# Reading a nanobody interface on a Rieske-type ferredoxin

The target is a 2Fe-2S Rieske-type ferredoxin from Methanocella, or possibly one domain of it: MVYTKVAKTADIQPGTIKGFVIDGKKIAVANVDGQFFSIEDSCPHQKQPLSQGMMMGNVVMCLYHGYRVDLTTGESLNTANERVKTYPAKVEGDDILIDV

The starting binder is a nanobody: QVQLQESGGGLVQPGGSLRLSCAASGLTISSYVMGWFRQAPGKEREFVAMIIILFDVTDYADSVKGRFTISRDNGKNTVYLQMDSLKPEDTAVYYCAAVRFTRGNLYYPSTYDSWGQGTQVTVSS

The site spans the target's strand residues Met54, Met55, Met56 and Met61, with Pro14, Gly15 and the Leu63 to Gly66 stretch nearby. The binder meets it with CDR2 and CDR3. Numbering runs sequentially along each chain, without an antibody scheme.

All structures and effects here are computed, not measured. Each variant is built on and compared with the best design so far, called the template.

## F101R/T102F

How does predicted affinity respond to F101R/T102F in CDR3?

Prediction: It holds about steady, and the template stays.

The binder's Phe101 lies against target Leu63, whereas arginine finds no stable partner. At 102, phenylalanine only grazes target Met54, which threonine packed against. Binder Ile52 also leaves Met54. These losses do not account for the even result.

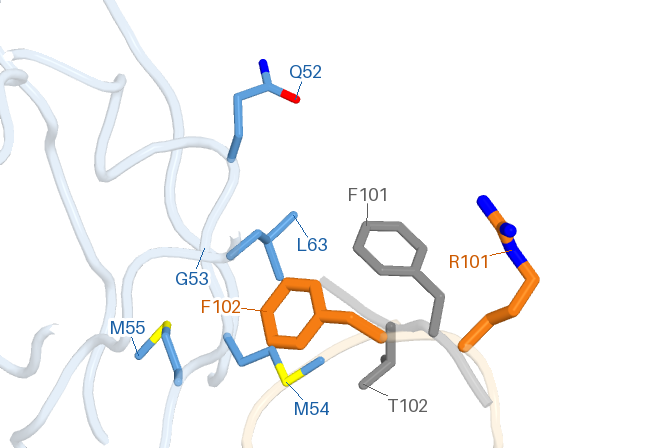
F101R/T102F near target Met54 and Leu63, with old side chains in gray, new ones in orange and target residues in blue. The close-ups each come from a single predicted structure, whose polar contacts are dashed; only those that persist from model to model count as bonds in the text.

## T102S/R103K

With T102S/R103K, is binding tightened or loosened?

Prediction: Tightened, by the look of it. This variant becomes the template.

Ser102 has less contact with target Met54 than threonine did, and Lys103 gives up arginine's hydrogen bonds to target Gln52 and the Ser51 backbone. In CDR2, however, Ile52 gains target Met56 and Phe55 gains target Tyr64. The smaller side chains may let the binder settle better, though neither change is tested alone.

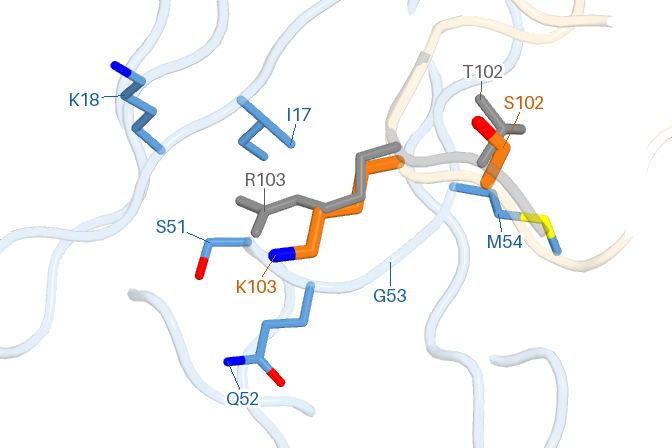
T102S/R103K beside target Ser51, Gln52, Gly53 and Met54.

## F101Y/Y107S

Does F101Y/Y107S make the binder less sticky toward the target?

Prediction: Yes, far less sticky. The template is kept.

Tyr101 retains phenylalanine's contacts with target Met54 and Leu63. Binder Tyr107 covers target Met56 and Gly57, while serine merely brushes Gly57. Losing that broad ring is a plausible cause, but the new hydroxyl at 101 could also cost something.

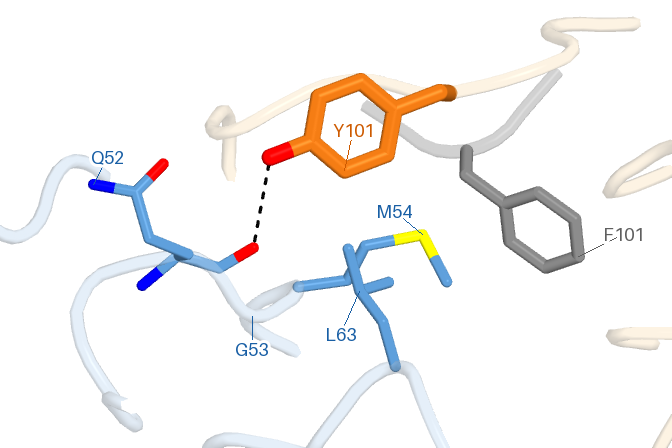
F101Y with target Met54 and Leu63.

## L106V/Y108W

Does L106V/Y108W damage the interface?

Prediction: Yes, binding likely suffers badly, and both changes are dropped.

In the template, Leu106 rests on target Met54 and Met56 and forms a backbone hydrogen bond with Met55. Binder Tyr108 contacts target Pro14 and Gly15 and hydrogen bonds to Asp33. The variant cannot be placed reliably, so its contacts are unknown. Valine may be too short, tryptophan too bulky, or both.

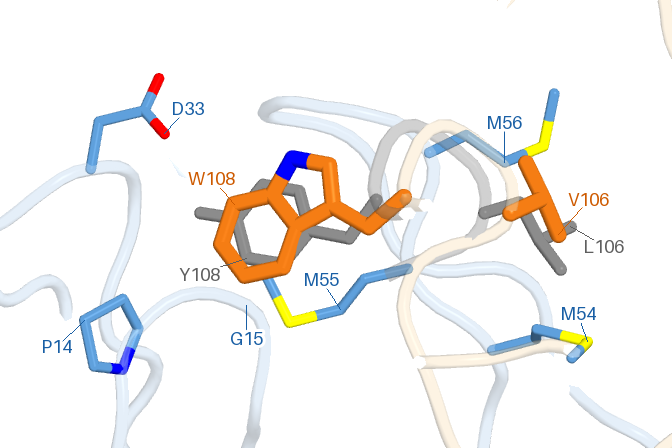
L106V/Y108W by target Pro14, Gly15, Asp33 and Met54 to Met56.

## I52W/V57G

What happens to predicted affinity with I52W/V57G in CDR2?

Prediction: It falls, so the template stands.

Binder Ile52 touches target Met54, Met56 and Met61; tryptophan trades Met56 for Leu63. Glycine at 57 loses most of valine's contact with target Arg68. Binder Thr58 gains a backbone hydrogen bond to Arg68, but Phe55 slips off target Met61. The pair appears to disturb the nonpolar fit.

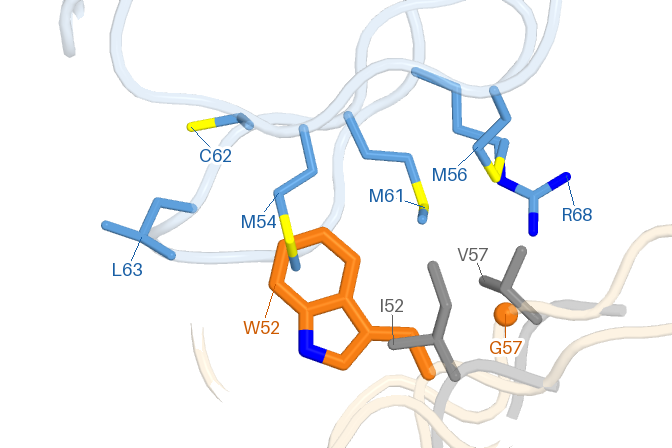
I52W/V57G among target Met54, Met56, Met61, Leu63 and Arg68.

## D113S

Does D113S tighten or loosen binding?

Prediction: Seemingly neither. The template is unchanged.

Neither aspartate nor serine at this CDR3 position makes lasting contact with the target. Binder Phe101 loses target Leu63, but removing the negative charge has little apparent effect on its own.

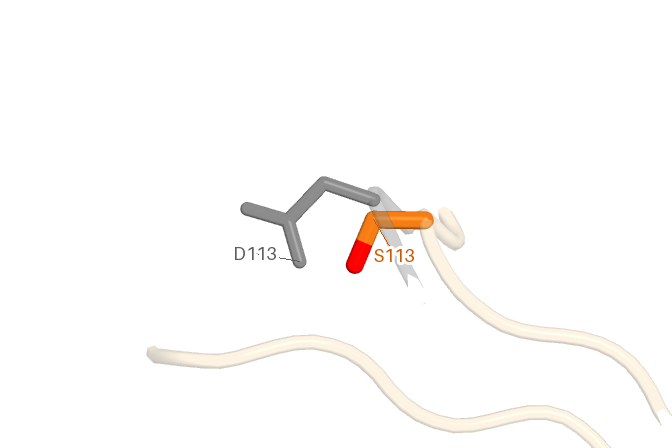
D113S, with no target residue near enough to show.

## S102G

Is the binder less sticky with S102G?

Prediction: Yes, less sticky, and Ser102 stays.

Both residues only skim target Gly53 and Met54, with glycine also brushing Leu63. Binder Gly104 gains a backbone hydrogen bond with target Met55, while Ile52 loses target Met56. Glycine may make the loop too flexible, since a residue can shape a loop while hardly touching the target.

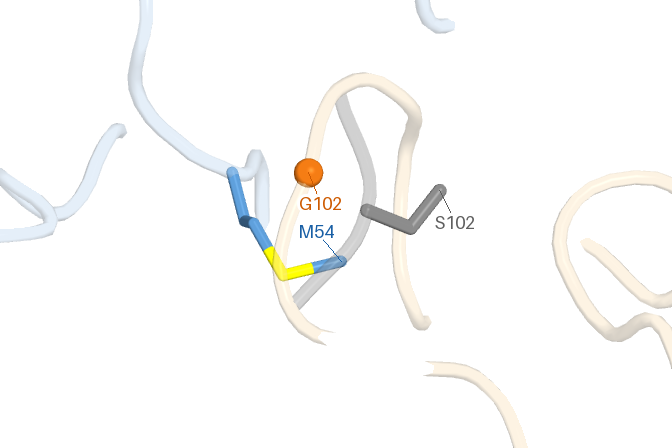
S102G next to target Met54.

## Y108S

Does Y108S harm the interface?

Prediction: No, binding likely holds. The template keeps tyrosine.

Serine gives up the ring's contacts with target Pro14, Gly15 and Asp33, and binder Ile52 and Phe101 lose some packing. Meanwhile, binder Lys103 gains hydrogen bonds to the backbone of target Ile17 and Ser51, and Gly104 pairs with target Met55. Gains and losses may offset each other.

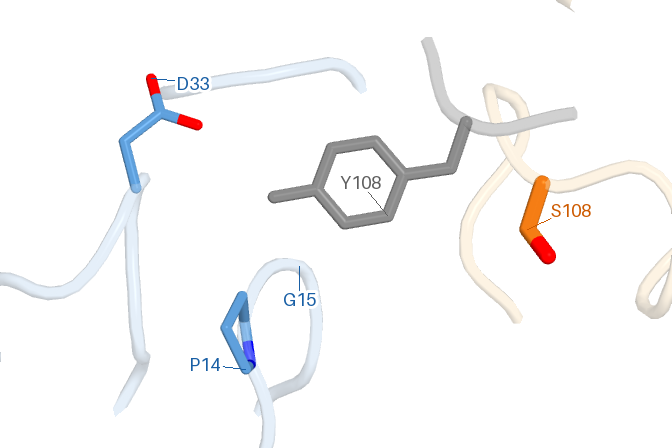
Y108S opposite target Pro14, Gly15 and Asp33.

## S102N/G104R

Which way does predicted affinity move with S102N/G104R?

Prediction: It falls, and neither change is kept.

Asn102 skims target Gly53 and Met54 just as serine does. Arg104 adds only a glancing touch on target Thr16. Binder Ile52 loses target Met56 and Phe55 loses target Tyr64, the very contacts that came with T102S/R103K. Extra bulk in CDR3 may unseat CDR2.

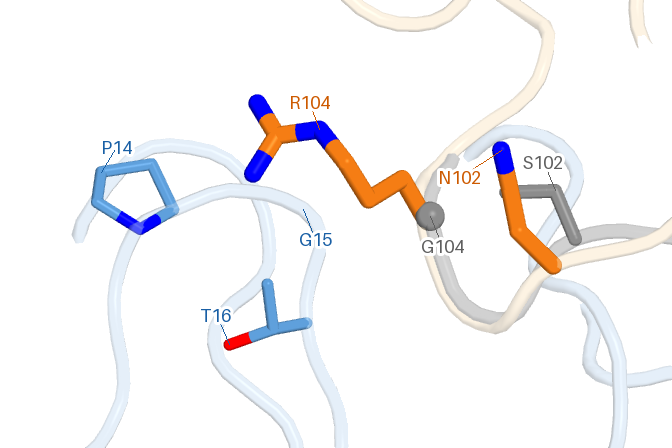
S102N/G104R near target Pro14, Gly15 and Thr16.

## Y108G

With Y108G, is binding tighter or looser?

Prediction: Looser, it appears. The template remains.

Like serine, glycine loses tyrosine's contacts, and the same hydrogen bonds appear at binder Lys103 and Gly104. This time binder Phe55 also leaves target Tyr64. Because serine is tolerated, the missing ring is an incomplete explanation; glycine's backbone freedom may matter.

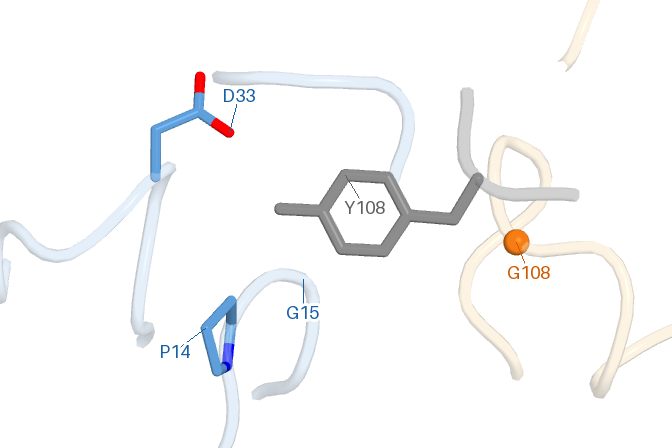
Y108G facing target Pro14, Gly15 and Asp33.

## S102T/Y107A

Does S102T/Y107A leave the binder less sticky?

Prediction: Yes, much less sticky. The variant is set aside.

Restoring threonine at 102 leaves its light contacts unchanged. Alanine at 107 scarcely reaches target Met56 and Gly57. Both variants that shrink binder Tyr107 have steep predicted losses, which suggests the ring matters, although each carries a second change.

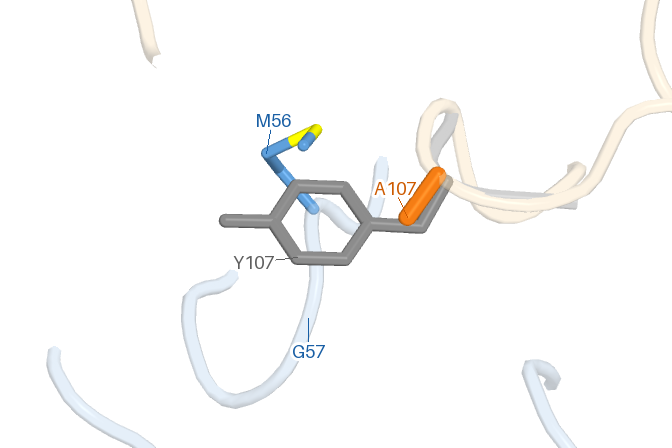
Y107A beside target Met56 and Gly57.

## F101M/D113S

Is the interface damaged by F101M/D113S?

Prediction: No, binding likely benefits. This is the new template.

Met101 keeps target Met54 and releases Leu63, while Ser113 stays clear of the target. Binder Lys103 bonds to the backbone of target Ile17 and Ser51, and Gly104 pairs with target Met55, though binder Ile52, Phe55 and Asn105 each lose a contact.

Since D113S alone is neutral, flexible methionine probably helps, by itself or together with Ser113. The new bonds cannot be the whole reason, as Y108S and Y108G form them too.

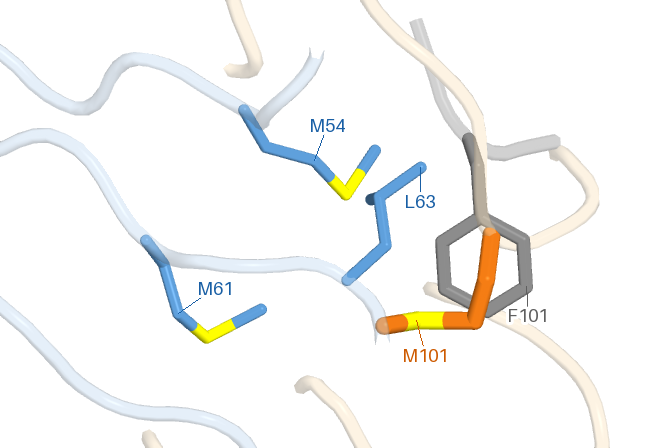
F101M with target Met54, Met61 and Leu63.

## M50W/F55T

What does M50W/F55T in CDR2 do to predicted affinity?

Prediction: It falls sharply, and the template is retained.

Binder Met50 normally meets target Met56, and Phe55 spreads over target Met61, His65 and Gly66. No trustworthy binding arrangement emerges for the variant. Tryptophan could crowd Met56, and small, polar threonine is unlikely to cover the ring's footprint.

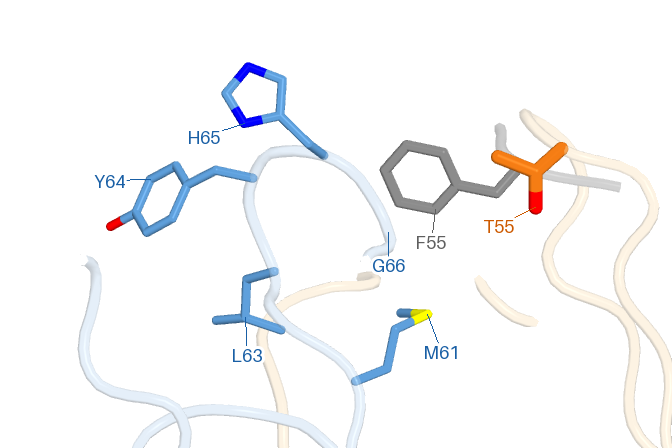
F55T, overlaid on the template's pose, by target Met61 and Leu63 to Gly66.

## V57S/Y108T

Does V57S/Y108T tighten binding or loosen it?

Prediction: It seems to loosen it. Both changes are discarded.

Ser57 largely loses valine's packing on target Arg68. Thr108 loses tyrosine's contact with target Gly15 and its hydrogen bond, in this template, to the Pro14 backbone. Either could be responsible. Arginine has a long hydrocarbon stem, which may explain why a nonpolar neighbor suits it.

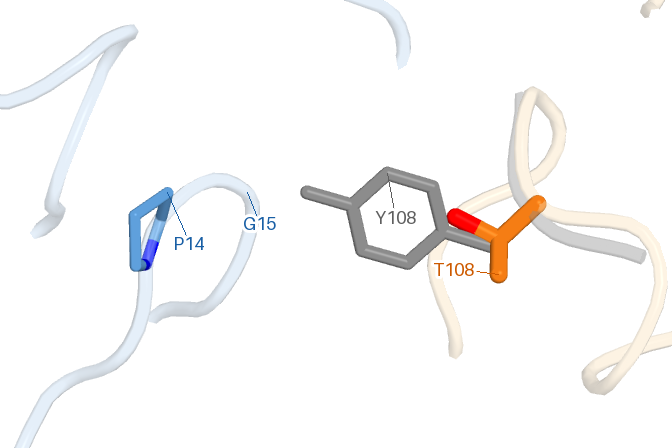
Y108T near target Pro14 and Gly15.

## V99G

Does the binder become less sticky with V99G?

Prediction: No, it becomes stickier, and the variant takes over as template.

Neither valine nor glycine at this CDR3 position has a steady target partner. Yet binder Phe55 gains target Leu63 and Tyr64, and Val57 gains target Met56. The effect looks indirect: removing the side chain may let the loops seat more closely.

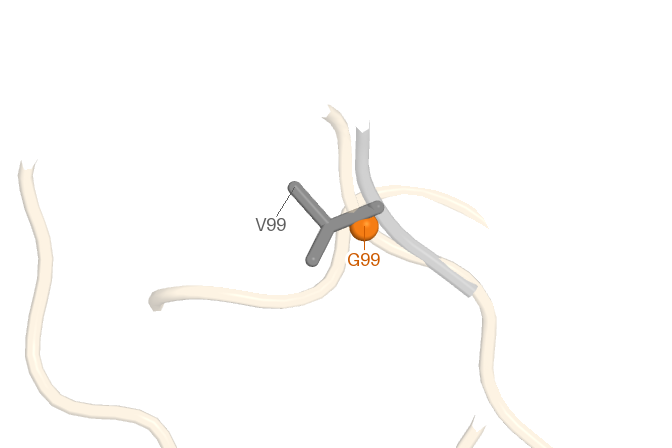
V99G, with no target residue close enough to draw.

## G104W/L106I

Does G104W/L106I hurt the interface?

Prediction: Yes, binding likely suffers greatly. The template stays.

Both positions keep their backbone hydrogen bonds with target Met55, Ile106 still lies on target Met54 and Met56, and binder Lys103 even gains packing on target Ile17. The contacts leave the drop unexplained. Replacing glycine or moving the side-chain branch next to the backbone could strain the loop.

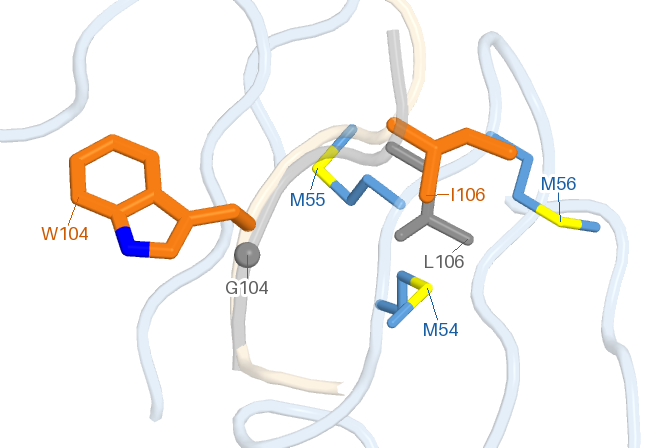
G104W/L106I along target Met54, Met55 and Met56.

## What this target wants

The best design carries V99G/F101M/T102S/R103K/D113S, with a confidently modelled interface and far better predicted binding than the start: QVQLQESGGGLVQPGGSLRLSCAASGLTISSYVMGWFRQAPGKEREFVAMIIILFDVTDYADSVKGRFTISRDNGKNTVYLQMDSLKPEDTAVYYCAAGRMSKGNLYYPSTYSSWGQGTQVTVSS

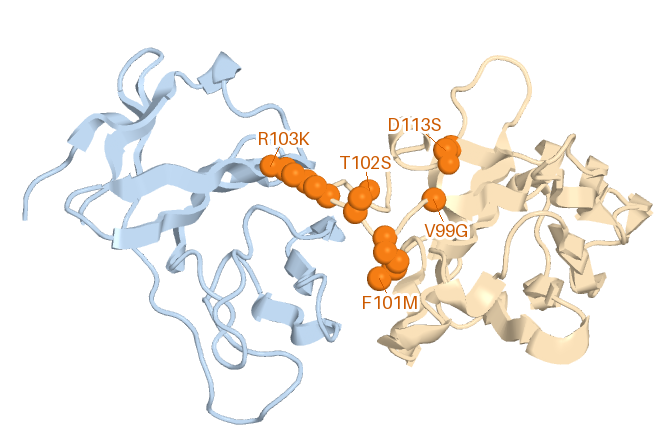
The final complex, with the target pale blue, the binder pale orange and side chains that differ from the start as orange spheres.

The predictions favor nonpolar cover for the target's methionines. In the binder, Met50, Val57, Leu106 and Tyr107 surround target Met56; Met101 and Leu106 meet target Met54; and Ile52 and Phe55 meet target Met61. The Phe55 ring extends across target Leu63 to Gly66, and Val57 also lies on target Arg68.

The favored hydrogen bonds go to the target's backbone: binder Gly104 and Leu106 to target Met55, Lys103 to target Ile17 and Ser51, Asn105 to target Gly15, and Tyr108 to target Pro14. Shaping CDR3 appears to matter too, with glycine preferred at 99 and serine at 102.

The predictions disfavor glycine at binder positions 102 and 108, although serine is tolerated at 108. With less certainty, because the changes come in pairs, they also argue against shrinking binder Phe55, Val57 or Tyr107, adding bulk at 50, 52 or 104, and replacing Leu106 with valine or isoleucine.